# A nanobody against ribosomal protein eL13

The target is large ribosomal subunit protein eL13 from the TACK group of archaea, possibly a single domain of it: MSAPVVRSPGQRKFREGRGFSVGELRAAGLTLREAEELGIRVDPRRRTVHSWNVEKLERLKAELAKSRQA

The starting binder is a nanobody (VHH): QVQLQESGGGLVQAGGSLRLSCAASGQTSNLLYMGWFRQAPGKEREFVALIDWFDGDTYYADSVQGRFTISRDNAETTVYLQMNSLKPEDTAVYYCAAIVRSPGPGSLSKKYWGQGTQVTVSS

This is the structural model for those sequences.
């Protein structure tokens, strides 16, 4: 299970976040229900949508789709 | 089984405005979200804006917040992107995306892409 990568203001390193934002899930083509079913961590307090997190979710979705939906 | 057609791209001076449109057709009854992504040459496709088709809730990338506005016309199944205060770094091919709930047990929602429309912002 991949966790989001976030960057705090003024920081030069990235750290693993607590979960993806709802906007990131939606941009990757996932509903909250689907994220729950897949075991994807969601942080409802995060309001940002980072393209690298959207990309990570898209890749995870594609990997899981191969095993479930073809 | 959703087709997306973008329009409205073109060449514009920095500080100018453009309005993109994307019409969805086909099996749109399970439409969840529509939005825009963009891809500049040599870069990965990046998120721009998204709208929840049911309640109209919107999301924006930080780089466009306050300058771009996403909106929809439910009757025409069309999403718009009003782009104001354009910068050269907004130059990209803009792609419409639609997320549709797939019917059937165990199916995940599907993302469909348009063919893209070029936006070029000159300094």
């Amino acid at each position: 299970m991949s966790a989001p990568v976030v960057r705090s203001p003024g920081q030069r390193k990235f750290r693993e976040g607590r979960g993806f934002s709802v906007g990131e899930l939606r941009a990757a083509g996932l509903t909250l229900r689907e994220a729950e079913e897949l075991g994807i961590r969601v942080d409802p307090r995060r309001r940002t949508v980072h393209s690298w997190n959207v990309e990570k979710l898209e890749r995870l979705k594609a990997e899981l789709a191969k095993s479930r939906q073809a | 089984q959703v087709q997306l057609q973008e329009s409205g791209g073109g060449l514009v001076q920095a500080g100018g405005s453009l309005r993109l449109s994307c019409a969805a057709s086909g099996q749109t009854s399970n439409l969840l979200y529509m939005g825009w992504f963009r891809q500049a040459p040599g870069k990965e496709r990046e998120f721009v804006a998204l709208i929840d088709w049911f309640d109209g809730d919107t999301y924006y990338a930080d780089s466009v917040q306050g300058r771009f506005t996403i909106s929809r016309d439910n009757a025409e199944t069309t999403v718009y992107l009003q782009m104001n205060s354009l910068k050269p770094e907004d130059t990209a091919v803009y792609y419409c995306a639609a997320i549709v709930r797939s019917p059937g047990p165990g199916s995940l929602s599907k993302k469909y892409w348009g063919q893209g429309t070029q936006v070029t912002v000159s300094s």

The site is largely helical. The binder's CDR1, CDR2 and framework cover target G23, R26, A27 and V49, while CDR3 runs past target G29 toward E34, L38, E58 and K61. Residues are numbered sequentially along each chain, not by an antibody scheme.

All structures and binding effects here are computed predictions, and none has been measured. Each design modifies the current lead, the best sequence so far, and is compared with it.

## CDR3 and the target face at E34 and K61

We begin with R101A, at a CDR3 arginine that has no persistent contact with the target. The calculation strongly disfavors it. The variant cannot be placed reliably, which the contacts do not explain, though the arginine may support the loop's shape.

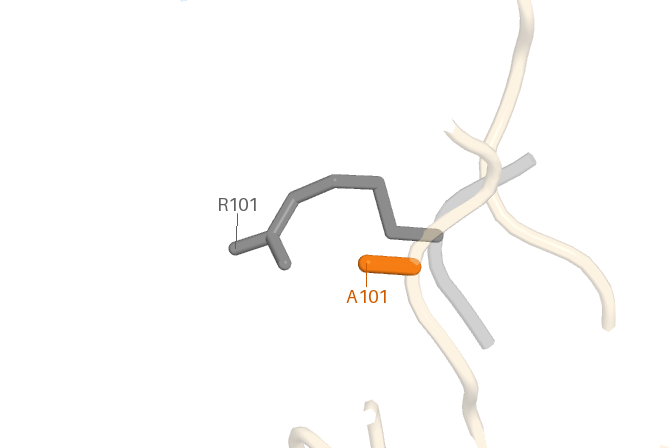
Binder change R101A, with no target residue close enough to draw; close-ups show the old side chain in gray, the new in orange and target residues in blue. The close-ups each come from a single predicted structure, whose polar contacts are dashed; some don't hold up in repeat predictions, and the text doesn't count them.

S109Y replaces a serine that hydrogen-bonds to target E34 through its side chain, and to E34 and K61 through its backbone. This design is heavily disfavored. No dependable binding arrangement emerges, probably because a ring is too bulky where the backbone approaches so closely.

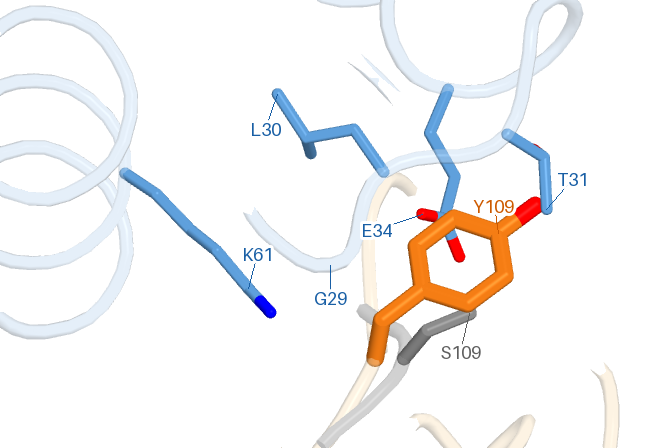
S109Y laid onto the earlier design's pose, near target G29, T31, E34 and K61.

S109A removes only the hydroxyl that bonds to target E34. It is disfavored by the calculation, though less severely than tyrosine, and its placement is also uncertain. Alanine adds no bulk, so the hydroxyl itself seems to matter.

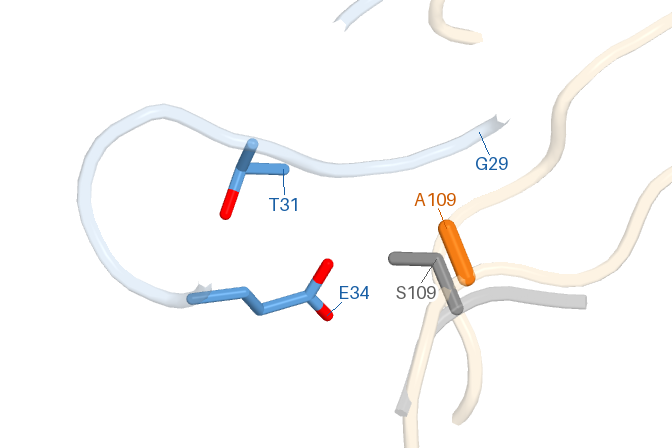
S109A beside target G29, T31 and E34.

G106Y/S107G/L108M/S109D rewrites a stretch of CDR3. Binder G106 grazes target R68 and Q69, and S107 grazes E34 and Q69. L108 rests against E34, L38 and K61, while S109 bonds to E34 and K61. The calculation disfavors the set by a wide margin and finds no settled pose. Aspartate could repel target E34, but no single change can be blamed.

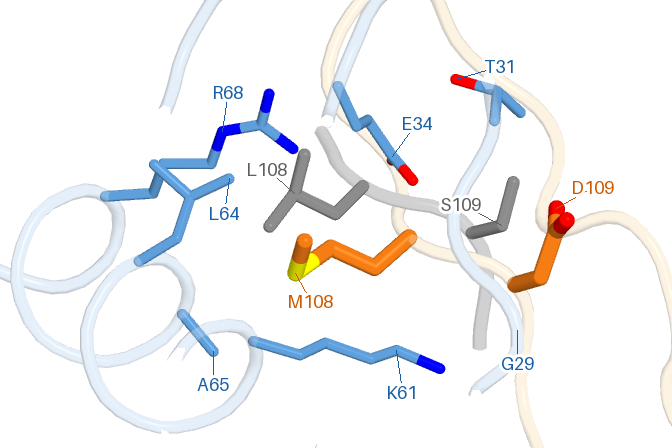
L108M and S109D with target E34, K61, A65 and R68.

L108F alters only the leucine lying against target E34, L38 and K61. The result is strongly disfavored, with no trustworthy model of the complex. Both side chains are hydrophobic, so shape is the likely issue: a rigid ring may not fit where a branched chain does.

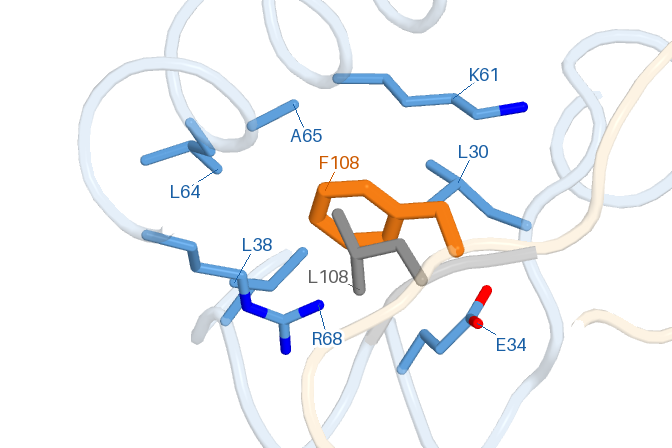
L108F among target E34, L38, K61 and A65.

## CDR3 and the target surface around G29

Binder I99 sits against target G29, and I99L swaps it for its isomer. The calculation comes down hard against this design and cannot position it with confidence. Glycine leaves the target backbone exposed, and moving the side-chain branch outward may spoil a close fit there.

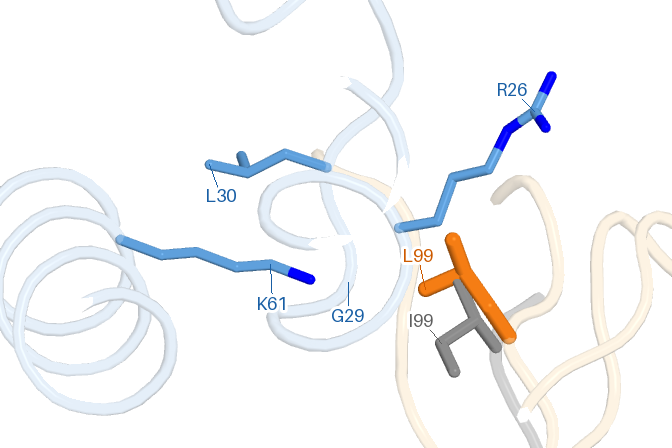
I99L near target R26, G29, L30 and K61.

I99Q puts an amide in place of the same hydrocarbon contact with target G29. It too is greatly disfavored, and its pose is unresolved. Glutamine is longer, polar and unbranched near the backbone, any of which might suit this spot poorly.

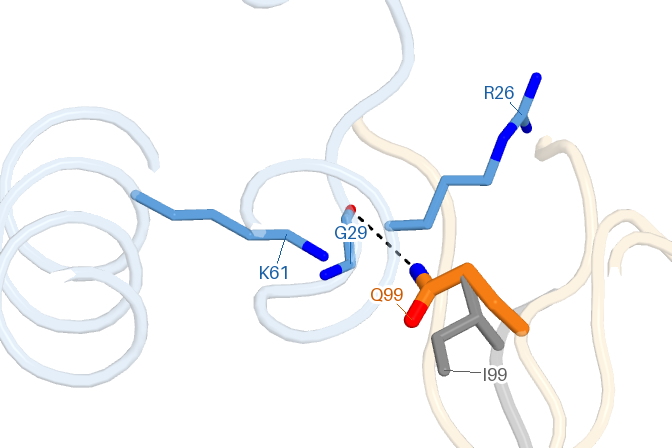
I99Q near target R26, G29 and K61.

G104V adds a side chain at a CDR3 position with no lasting target contact. The calculation favors it, and it becomes the current lead. V104 makes no steady contact either, but framework R45 of the binder gains a salt bridge to target E58. Valine may restrict the loop's flexibility, although the contacts do not establish a cause.

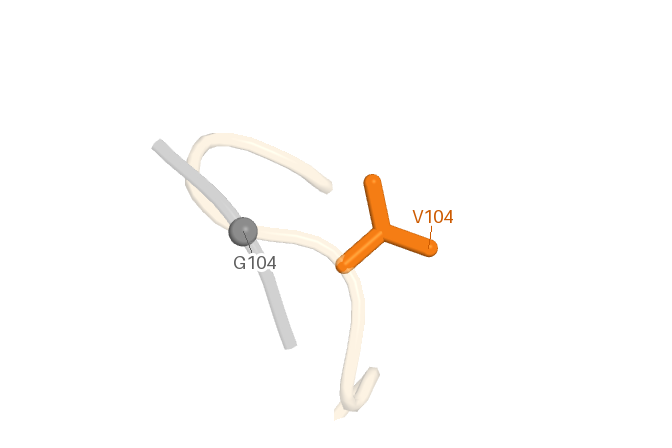
G104V, with no target residue within drawing distance.

I99V shortens the isoleucine facing target G29 by a methyl group. This change is favored and joins G104V in the current lead. Valine keeps the G29 contact. Like isoleucine, and unlike leucine or glutamine, it branches at the beta carbon, which suggests that compact, early branching fits best.

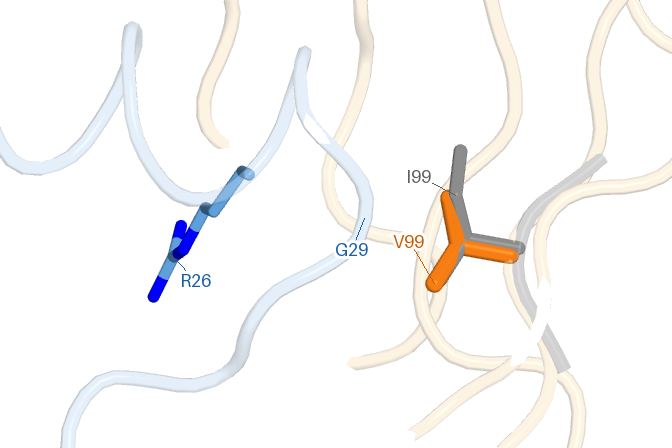
I99V next to target R26 and G29.

K111I replaces a CDR3 lysine that forms a salt bridge with target E58 and a hydrogen bond to the backbone of A27. It is sharply disfavored by the calculation. Isoleucine touches target A28 and G29 but can form neither polar link. Binder D57 and T58 also lose the lead's links to target R47, and L108 loses contact with A65. The lysine's charged tip probably helps align the wider interface.

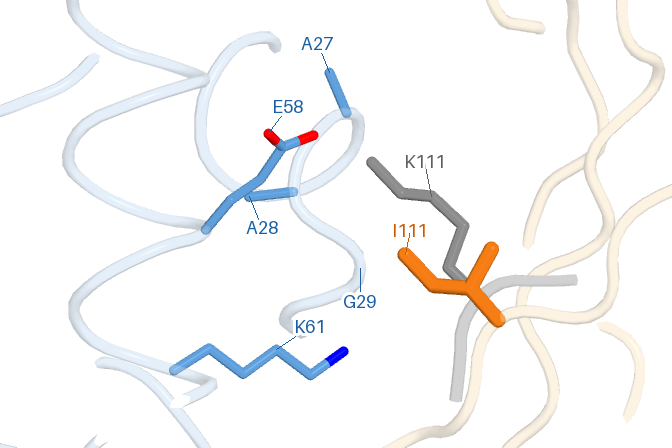
K111I with target A27, A28, G29, E58 and K61.

## The three CDRs, from target R26 to E34

In CDR1, Y33 leans on target R26, and Y33W enlarges its ring. The calculation strongly disfavors the design and yields no reliable pose. A flat ring can stack on arginine, but tryptophan may be too wide for this space.

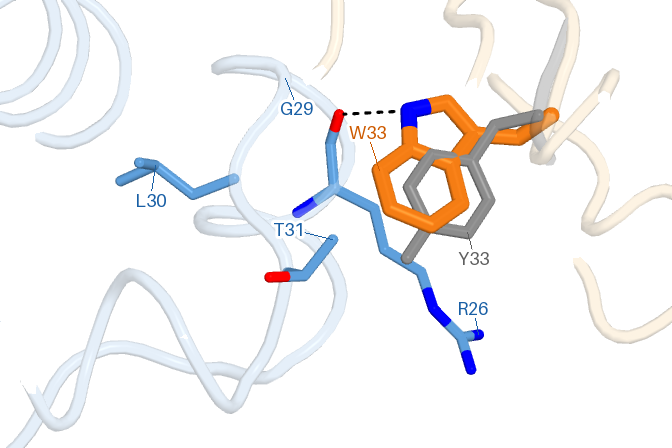
Y33W beside target R26, G29, L30 and T31.

S109Y now returns on the lead carrying V99 and V104, where the serine still bonds to target E34 and K61. Again it is heavily disfavored, and the binder's placement is unclear. The intervening changes apparently make no room for a ring.

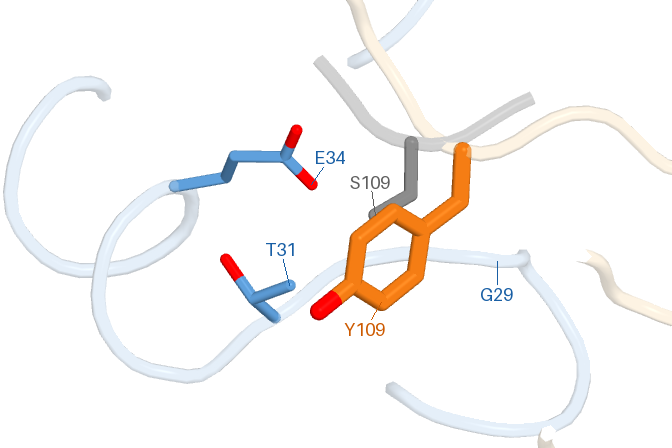
S109Y near target G29, T31 and E34.

F54S exchanges a CDR2 phenylalanine that has no regular target contact for a small polar residue. The calculation is essentially indifferent, and the current lead stays. Serine makes no steady contact either, and the backbone bond from binder T58 to target R47 disappears. Neither the ring nor that bond seems essential.

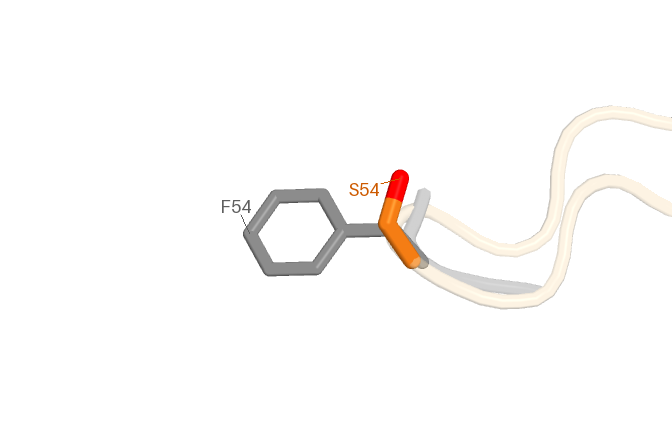
F54S, with no target residue near enough to show.

V99E brings a negative charge to the valine's contact with target G29. This is disfavored by a large margin, leaving no convincing pose. Glutamate lacks beta branching, and burying its charge against the target backbone would probably be costly.

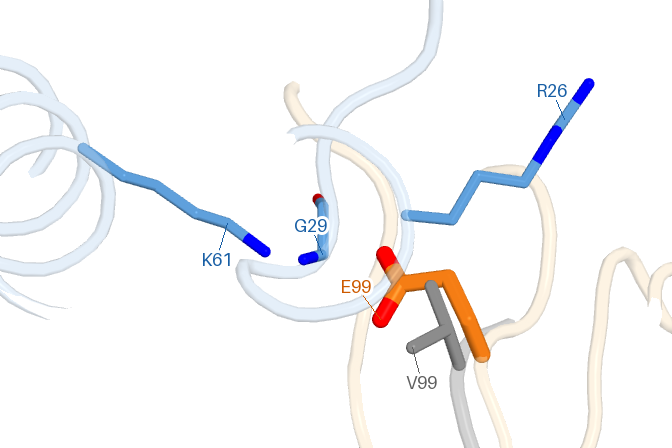
V99E near target R26, G29 and K61.

L32F/V99L/G106T/K111S spans CDR1 and CDR3. In the lead, L32 brushes target T31, V99 touches G29, the G106 backbone bonds to R68, and K111 links to A27 and E58. The calculation strongly disfavors the combination and cannot settle its position. Leucine at 99 and loss of K111 each fared badly before, making both plausible causes, but their effects are not separated here.

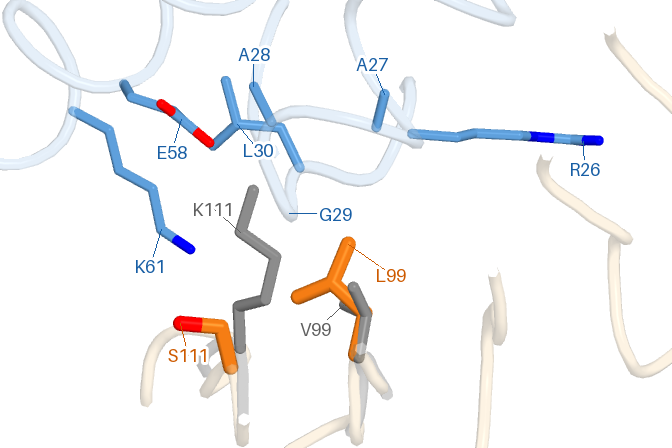
K111S and V99L laid onto the earlier design's pose, with target A27, G29, E58 and K61.

Y33T trades the ring against target R26 for a short, branched alcohol. The design is greatly disfavored. Threonine still touches R26, while binder L108 loses contact with target L38. It may cover too little of the arginine without adding hydrogen bonds in return.

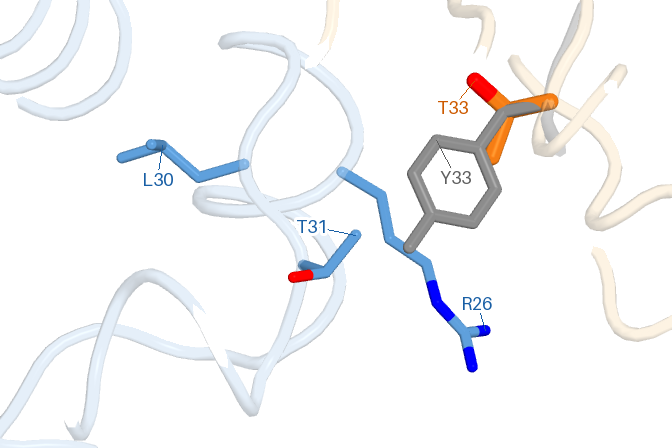
Y33T beside target R26, L30 and T31.

L50E/G106E/L108N/S109H alters CDR2 and CDR3 together. Binder L50 lies against target R26 and A27, and L108 against E34, L38, K61 and A65. G106 bonds to R68, and S109 to E34 and K61. The calculation weighs heavily against this set, giving no dependable complex. Making both leucines polar and enlarging the serine could each contribute.

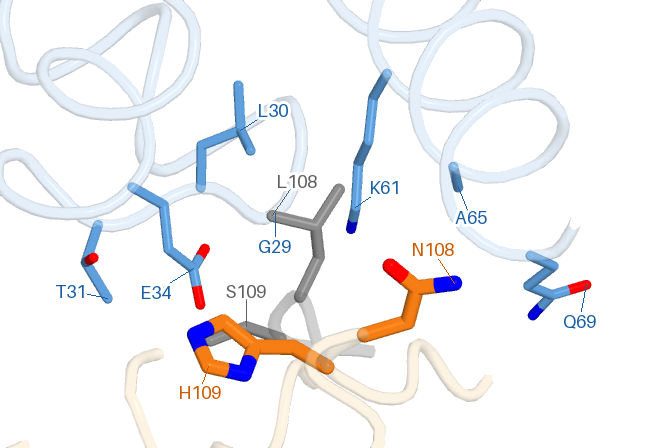
S109H and L108N laid onto the earlier design's pose, near target T31, E34, K61 and A65.

Y33N/D52L/F54S/V100F touches all three CDRs. Binder Y33 and D52 both lie against target R26, with D52 also forming a salt bridge to it, while F54 and V100 have no persistent contacts. The calculation favors this design, which becomes the current lead.

N33 now touches target R26 and hydrogen-bonds to both its side chain and its backbone. L52 keeps contact with R26 without the salt bridge, and S54 and F100 make no steady contact. The backbone of binder L32 gains a bond to R26, L50 reaches target G23, and Y59 lets go of R26. The new hydrogen bonds may outweigh the lost charge pair, but no single change earns the credit. Only F54S was tried alone, and it was neutral.

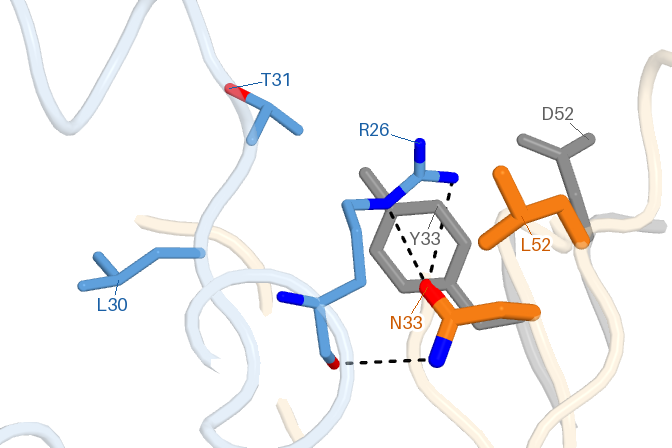
Y33N and D52L with target R26, L30 and T31.

## The assembled interface

The best design overall carries Y33N/D52L/F54S/I99V/V100F/G104V. It has a confidently modelled interface and is strongly favored over the start by the calculation.

Its sequence is: QVQLQESGGGLVQAGGSLRLSCAASGQTSNLLNMGWFRQAPGKEREFVALILWSDGDTYYADSVQGRFTISRDNAETTVYLQMNSLKPEDTAVYYCAAVFRSPVPGSLSKKYWGQGTQVTVSS

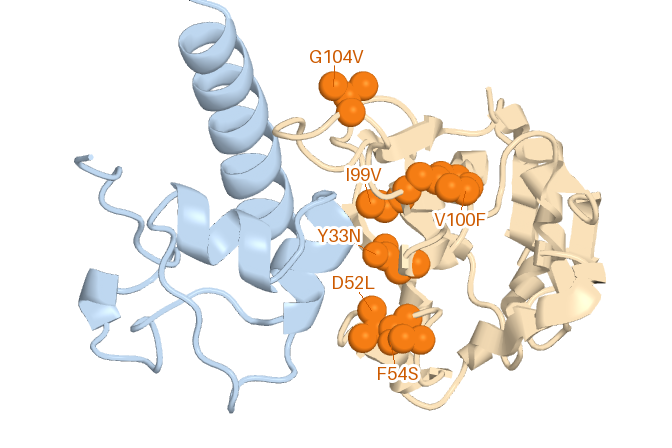
The final complex, with the target in pale blue, the binder in pale orange and side chains that differ from the start as orange spheres.

In CDR3, the predictions favor a small, beta-branched hydrophobic residue at binder position 99 against target G29, with valine the best tried. They favor L108 against E34 and K61, the small hydroxyl of S109 for E34, and the positive charge of K111 for E58 and the A27 backbone. R101 and V104 are also preferred despite making no steady target contact.

Around target R26, they favor hydrogen bonds from binder N33 and the L32 backbone, with L50 and L52 alongside, although this arrangement is supported only as a combination. Binder F37, F47 and Y59 cover the surface around target A27 and V49, and D57 pairs with target R47, but none of these was varied.

The predictions argue against rings at 108 or 109, losing the hydroxyl at 109, leucine or long polar side chains at 99, a hydrophobic replacement for K111, and tryptophan or threonine at 33. The surface they favor is built from compact, closely fitting side chains and well-placed polar groups.